# Side-chain changes in a minibinder for an ArsR family regulator

The starting design was a 70-residue minibinder of helices and strands that settled into no reliable position on its target, an ArsR family transcriptional regulator from Paenibacillaceae. All structures and effects described here came from computational prediction, and none was measured.

Target sequence: MAVIEKKVLKTIEEIRIFSDPYRMKIMNQYRKTSRPATIKEIADKLGEVPAKVYYHARKLESIGLLELAETKLINGITAKYYTAFEGTIEVNQDIVDDSIKEVYASEAQKLIARTFDESKERYLNNKRSKSAGIALLMNTDLFMTPDEAKDLKAYLEQLTSKYGKKTKPEQSSYHFLSSLSNDPD

Starting design: GITVDLSKAQDFVDDDPNARALFGLMLNIAQYLLKDDGDSVELKPKDDKVELEIKIGKNTIRFIFSKKKQ

In silico complex, binder last:
């Protein structure tokens, strides 16, 4: 059908199958291929062992995010060709249950921590480069009203929008991390 | 890159464990998916909910956060 399909994830198992980063890479590779493909073809493009990809692809198939499109008999061997789901995937807050709340809340904290860790490593590595020029590390308390903090946030967003793309060949890349939060104490 | 407006998410996820879990799921997905030109993230406030939409190629991933007390 030419209609945009919608798939609502209704169970914890479906959410866990969908939310796996490795399975997301498989989905993206199928999307980039733009035609039915075998697991072996996708594994080759990812640089992965076919058996590993096959395990995850079967999980995706079990919830309809990967679909068998055709089979071909080639030299006595059945080749299975799959396509990735195209359309809207919907996840509602109210289907998240107690068993995964802590896991995904913990994942948010881990992702935030990894973001800081990665920026730390990039800063330390940039200090080894003599070509970068300007470096800044700022760790201080600011005393602001909520409106003043909102203005600072808006200014930072404006700067990142302005410099988010290279527009001149003489521009070099600077890594920029900022964090603004209200201190509970 | 990925730009997440945590101030809007904070209004939804404060003291709601379901909202925090879904937000964490969104961040987990986004770090692995938003890599190409044309990929986008948008917050769409509604009367009783906010929808976070992640557009990746021909797919849209929609996370729905309710403003109603649970």

Each design was made from the running best and compared with it. Changes are always to the binder, and the first running best was the starting design.

## The second helix and third strand

With L22I/L25F, the complex seemed more loosely bound in the prediction. Both changes lay in the binder's second helix, one moving a branch closer to the backbone and the other adding an aromatic ring. The binder's position was uncertain before and after, so no contact could explain the decline.

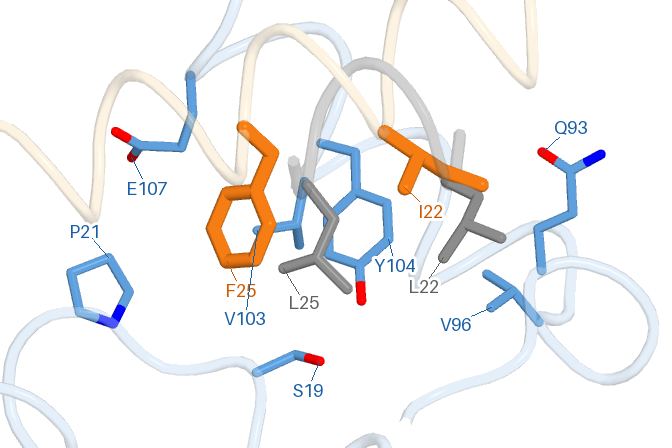
Binder changes L22I/L25F near target S19, Q93, V96 and Y104, with old side chains in gray, new ones in orange and target residues in blue. Throughout, dashed lines are the polar contacts of just the one model drawn; the text goes by what most predictions agree on, which may be fewer bonds.

I29V/L33M, in the same helix, counted as a large win for predicted binding and became the running best. A definite binding mode appeared, with binder V29 against target F18 and M24, and binder M33 against target M24 and N28. A compact valine and a flexible methionine plausibly suited this largely nonpolar helical surface, although their contributions could not be separated.

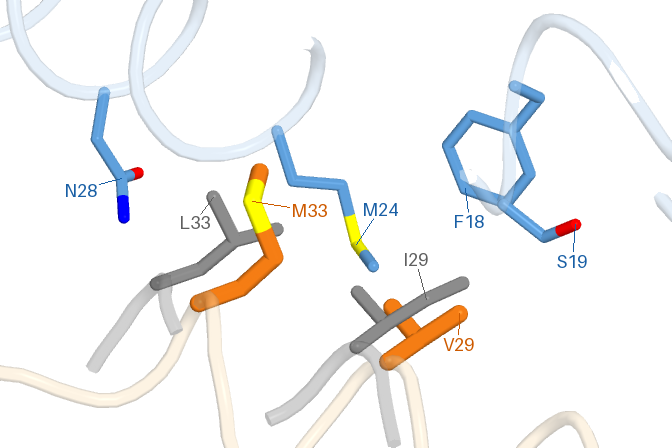
Binder changes I29V/L33M with target F18, S19, M24 and N28.

With L22M/I64L, predicted binding weakened sharply. Binder L22 had rested on target V91 and Q93. Binder I64, in the third strand, had lain against target E90 and N92 while forming backbone hydrogen bonds with V91 and Q93. The model could no longer place the binder reliably. Leucine favors strands less than isoleucine does, which may have weakened the pairing, but the methionine could equally have been responsible.

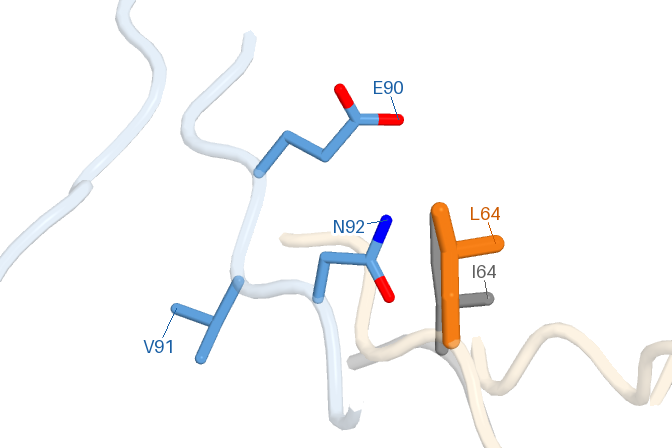
Binder change I64L with target E90, V91 and N92.

The reading for N59T/F65H was a probable large loss in predicted affinity. In the third strand, binder N59 had hydrogen-bonded to the backbone of target G87, while binder F65 only grazed target Q93. The binding mode again became uncertain. So marginal a contact at position 65 explained little, though a more polar histidine might have disturbed the binder's own fold.

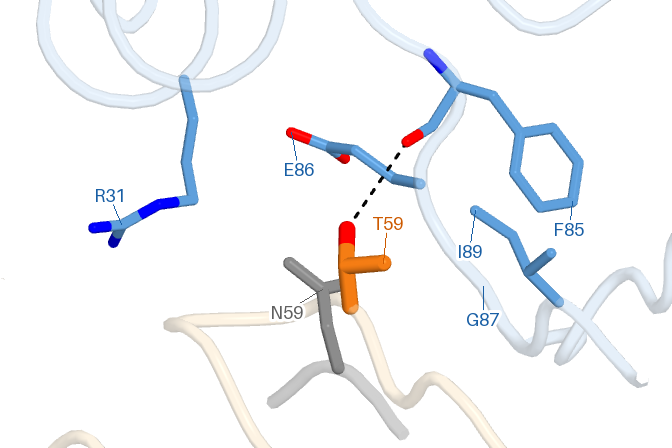
Binder change N59T with target R31, F85, G87 and I89.

The binder was next altered by K35Q/N59L, which tightened its predicted grip and gave a new running best. Binder Q35, in a loop, settled against target N28, which the lysine had only brushed. Binder L59 gave up the hydrogen bond to target G87 and instead met target F85 and I89, natural partners for a leucine. Binder K58 gained backbone pairing with target G87, and binder L22 reached target V96. The asparagine's hydrogen bond thus appeared dispensable, at least when nonpolar packing replaced it.

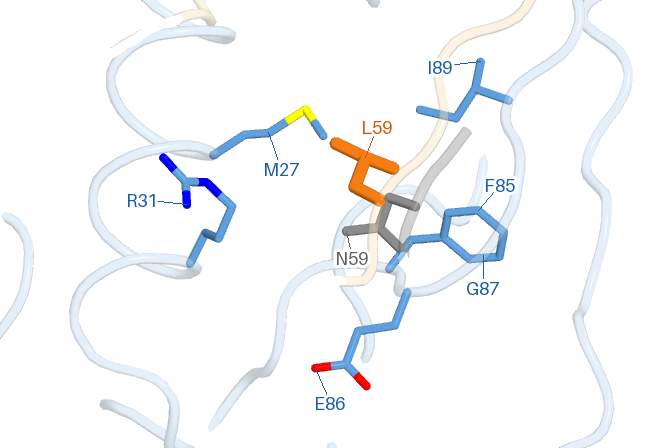
Binder change N59L with target R31, F85, G87 and I89.

With V29I/F63A, the modelled complex seemed more loosely bound. Binder I29 touched target F18 and M24 just as valine had, but alanine at strand position 63 scarcely reached target V91, on which the phenylalanine had rested. Binder N18, A21 and L22 also lost contacts with target Q93, I100 and V96, respectively. Removal of the ring was the more visible difference, though it was not isolated.

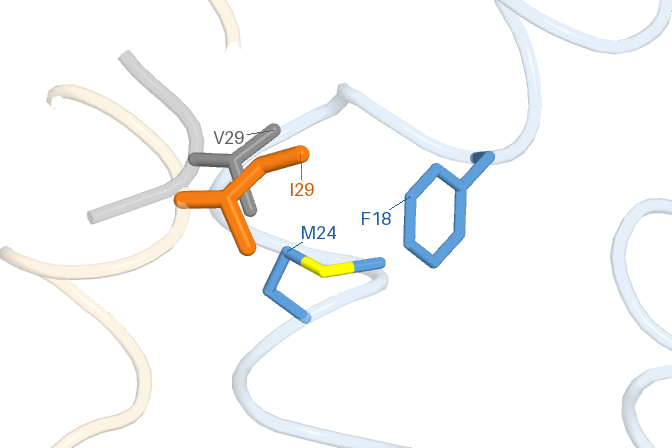
Binder change V29I with target F18 and M24.

## The second helix and the loop beyond it

L25A/Q35L/D36E/D39I counted as a large loss for predicted binding. Binder A25 still touched target Y104, but with less side chain to bury. In the loop, binder L35 and I39 made no lasting target contact, giving up the glutamine's contact with N28 and the aspartate's faint one with R31. Binder E36 traded a salt bridge with target R31 for one with K32, and hydrogen-bonded to target N28. Other contacts came and went along the helix, so the loss could not be assigned to one change.

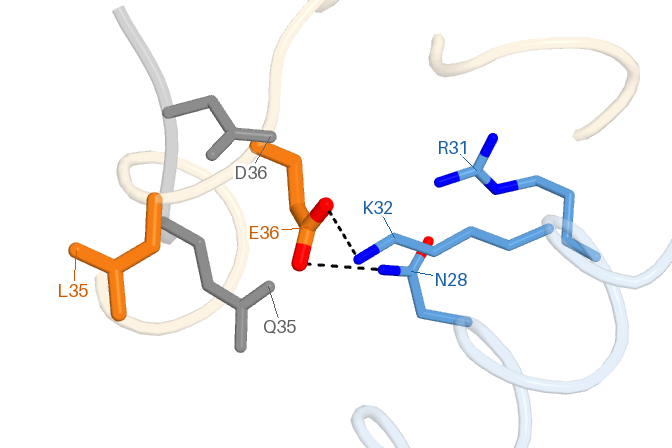
Binder changes Q35L/D36E with target N28, R31 and K32.

With Y32L/F63Y, modelled binding weakened greatly. Binder Y32 had spanned target P21 and M24, with a backbone hydrogen bond to target N28, whereas leucine kept only the P21 contact. Binder Y63 still met target V91 but brought a hydroxyl to a nonpolar site. The whole binder shifted, and its N18 lost a hydrogen bond to target K101. The broad ring at position 32 may have helped hold the helix in place.

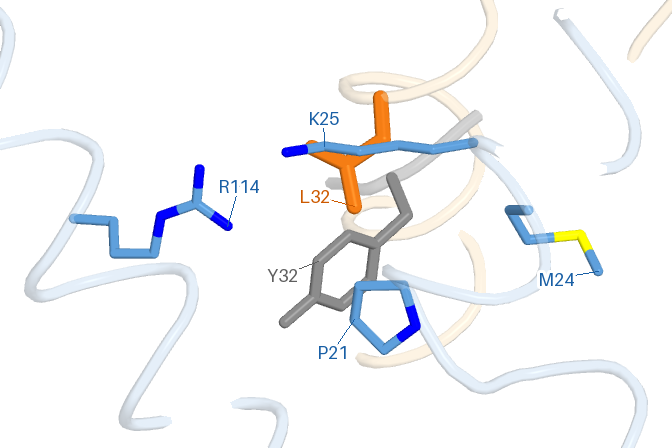
Binder change Y32L with target P21, M24, K25 and R114.

G24A/M33L read as a probable large loss in predicted affinity. Binder G24 had lain lightly against target Y104, E107 and A108, and alanine retained only a faint contact with A108. Binder L33 kept target M24 but lost the methionine's contact with N28. Binder A21 and F23 also parted from target I100 and A108. An added methyl may have hindered the close approach of the helices, and leucine may have lacked reach.

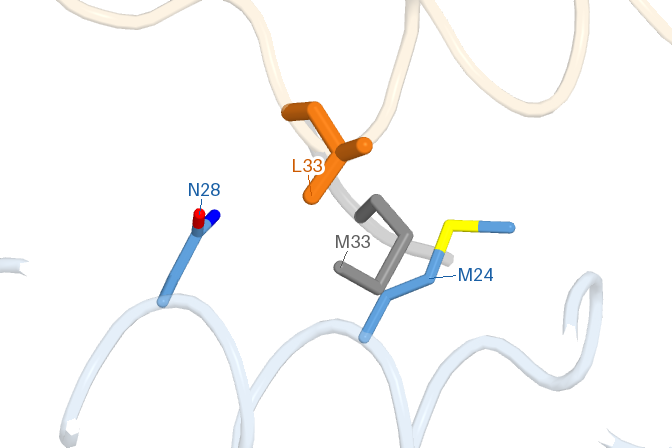
Binder change M33L with target M24 and N28.

Altering the binder by D5I/M33F left its predicted grip about as it was, and the running best stood. Binder position 5, in a loop, had no persistent target contact as either residue. Binder F33 covered target M24 and N28 as methionine had, suggesting that this site accepted another large nonpolar side chain. Contacts lost elsewhere, including that of binder I61 with target I89, carried no evident net cost.

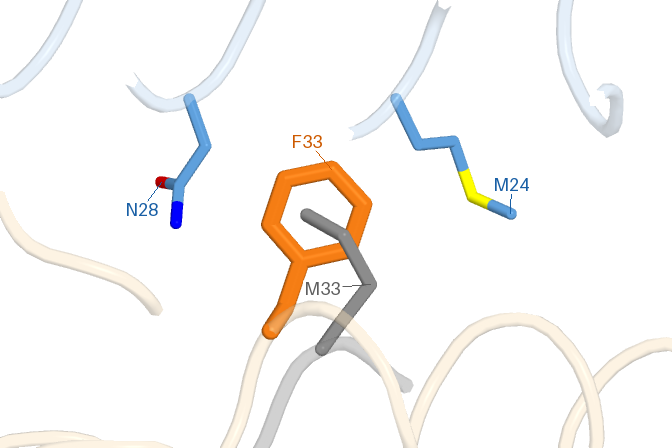
Binder change M33F with target M24 and N28.

## Contacts with the target's strand and the helix around A108

With L27I/R62W, the predicted complex seemed far more loosely bound. Binder I27 kept the leucine's contact with target L111 but exchanged A108 for E107. Binder R62 had formed a salt bridge with target E90, despite the nearby positive charge of target K6. Tryptophan preserved the backbone pairing with target I89 and V91 and lay against K6 and T88, but lost E90. The salt bridge may have outweighed the repulsion, although isoleucine's poorer fit to a helix could also have contributed.

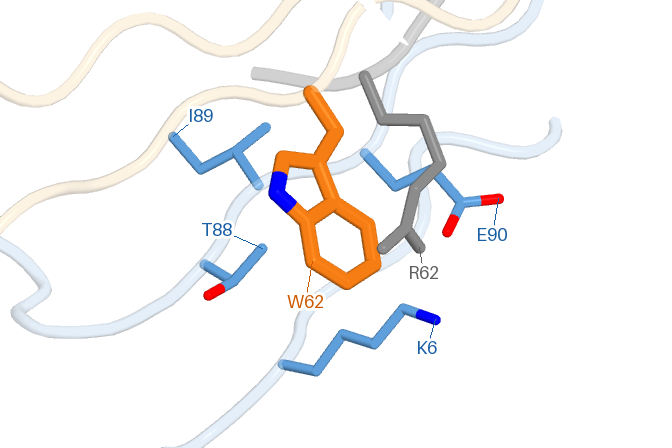
Binder change R62W with target K6, T88, I89 and E90.

G24N/Q35L ranked as a large loss for predicted binding. Binder N24 pressed on target Y104 and A108, where glycine had made only light contact, while binder L35 again lost target N28. Binder A21, L22 and F23 lost contacts with target I100, V96 and A108, respectively. Together with the alanine design, this suggested little room for a side chain at position 24, though neither substitution was made alone.

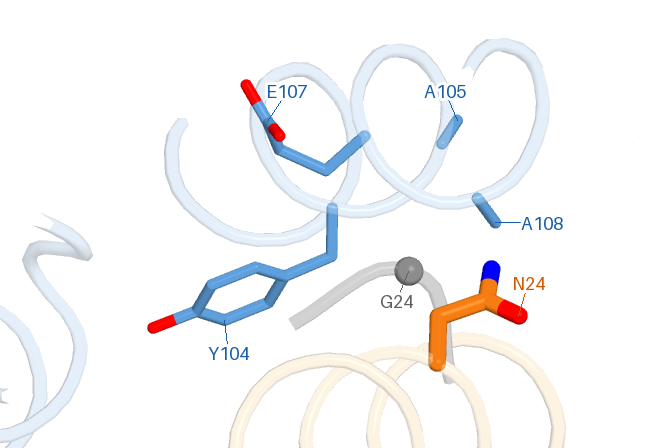
Binder change G24N with target Y104, A105, E107 and A108.

## The first helix and the margins of the interface

With Q10L/R20I/K46E/S66K, predicted binding improved, and this design became the running best. Binder L10, in the first helix, found a nonpolar partner in target I112, where glutamine had made no stable contact. Binder I20 grazed target A105 and A108 instead of Y104, and loop position 46 remained without a partner. Binder K66 kept the serine's backbone hydrogen bond to target Q93 and added packing against it. Binder Q35 exchanged target N28 for a hydrogen bond to K32, and binder I56 gained a backbone hydrogen bond to target R31. The added packing was a plausible source of the gain, but no single change could be credited.

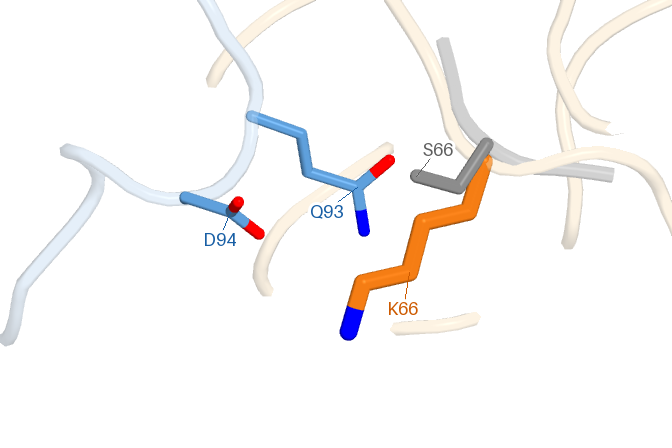
Binder change S66K with target Q93 and D94, the old binder laid onto the new pose.

The reading for S7I/A19F was a probable loss in predicted affinity. Binder I7, in the first helix, lay against target L111 and I112, where serine had only skimmed L111. Binder F19 lost the alanine's slight contact with target Q93 and found no other. Binder D16 and N18 lost contacts with Q93 too, and binder D11 approached the like-charged target E157. These costs may have exceeded the benefit of the new packing.

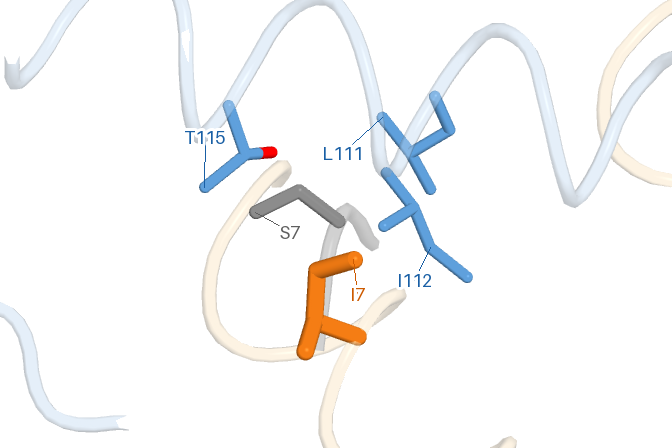
Binder change S7I with target L111, I112 and T115, the old binder laid onto the new pose.

The binder was altered by S7I/F63L, which greatly loosened its predicted grip. Binder I7 improved on serine's faint contact, reaching target L111, I112 and T115, but binder D11 again neared target E157. Binder L63 hardly reached target V91, the phenylalanine's partner, and binder Y32 lost target M24. Every design replacing F63 had fared worse, always with a second change present.

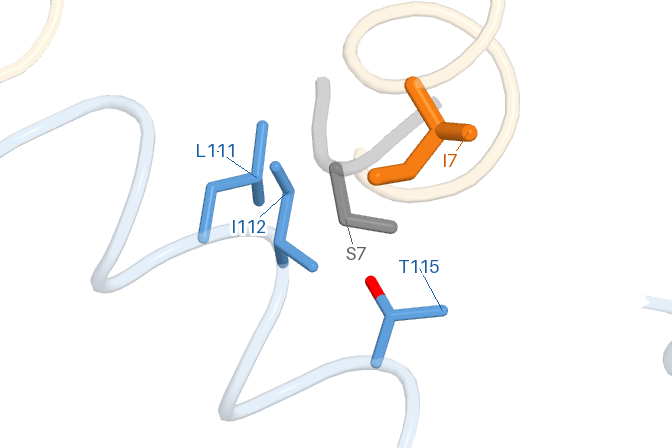
Binder change S7I with target L111, I112 and T115, the old binder laid onto the new pose.

With P17K/M33N, the modelled complex seemed much more loosely bound. Binder K17 lay against target K101, which proline had only brushed, bringing two positive side chains together. Binder N33, shorter and more polar than methionine, merely skimmed target M24, N28 and R31. Binder L10 also lost target I112. The result fitted a preference for nonpolar bulk at position 33, though the lysine may have shared responsibility.

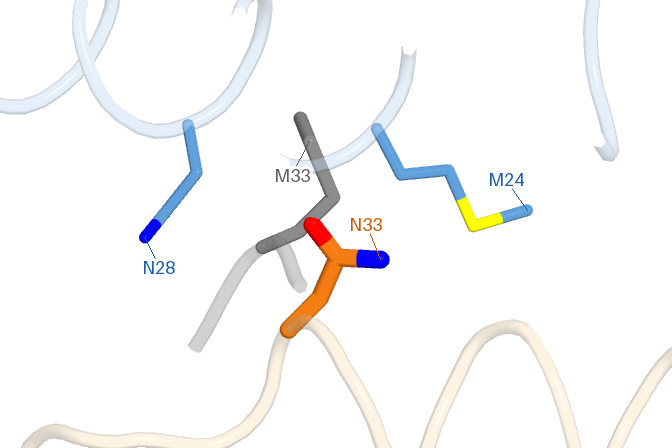
Binder change M33N with target M24 and N28.

## The interface as a whole

The best design overall carried Q10L/R20I/I29V/L33M/K35Q/K46E/N59L/S66K. It had a confidently modelled interface and far stronger predicted binding than the starting design.

Final design: GITVDLSKALDFVDDDPNAIALFGLMLNVAQYMLQDDGDSVELKPEDDKVELEIKIGKLTIRFIFKKKKQ

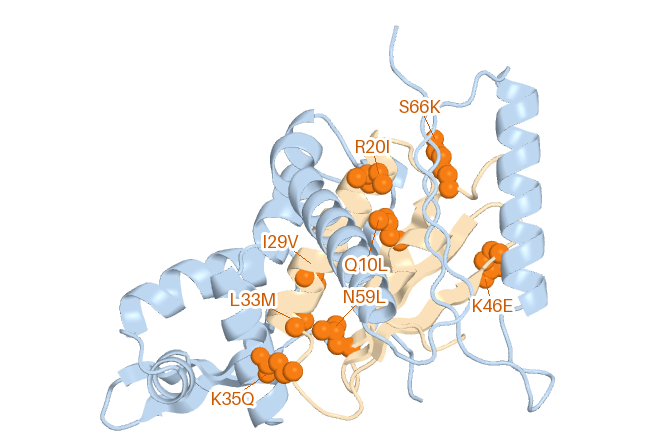
The final complex, with the target in pale blue, the binder in pale orange and side chains that differ from the start as orange spheres.

The predictions favored a binder that paired a strand with the target and laid a nonpolar helical face beside it. Binder K58, T60, R62 and I64 supplied backbone hydrogen bonds along target G87 to Q93. The favored side chains on that strand were leucine at 59 against target F85 and I89, arginine at 62 for target E90, phenylalanine at 63 against target V91, and the strand-forming isoleucine at 64.

On the second helix, the predictions favored valine at 29, an aromatic ring at 32, and methionine or phenylalanine at 33, together covering target F18, P21 and M24. Leucines at binder positions 10, 22, 25 and 27 met target I112, V91, Y104 and L111, respectively. Polar residues suited the margins, where binder D16, N18 and Q35 hydrogen-bonded to target Q93, K101 and K32.

Because changes always came in groups, each preference remained an inference. The predictions argued against adding a side chain at binder position 24, shrinking positions 32 or 33, replacing F63, or giving up the salt bridge at 62. They also disfavored designs with leucine at loop position 35, or with isoleucine at 7, where extra packing came with binder D11 approaching target E157.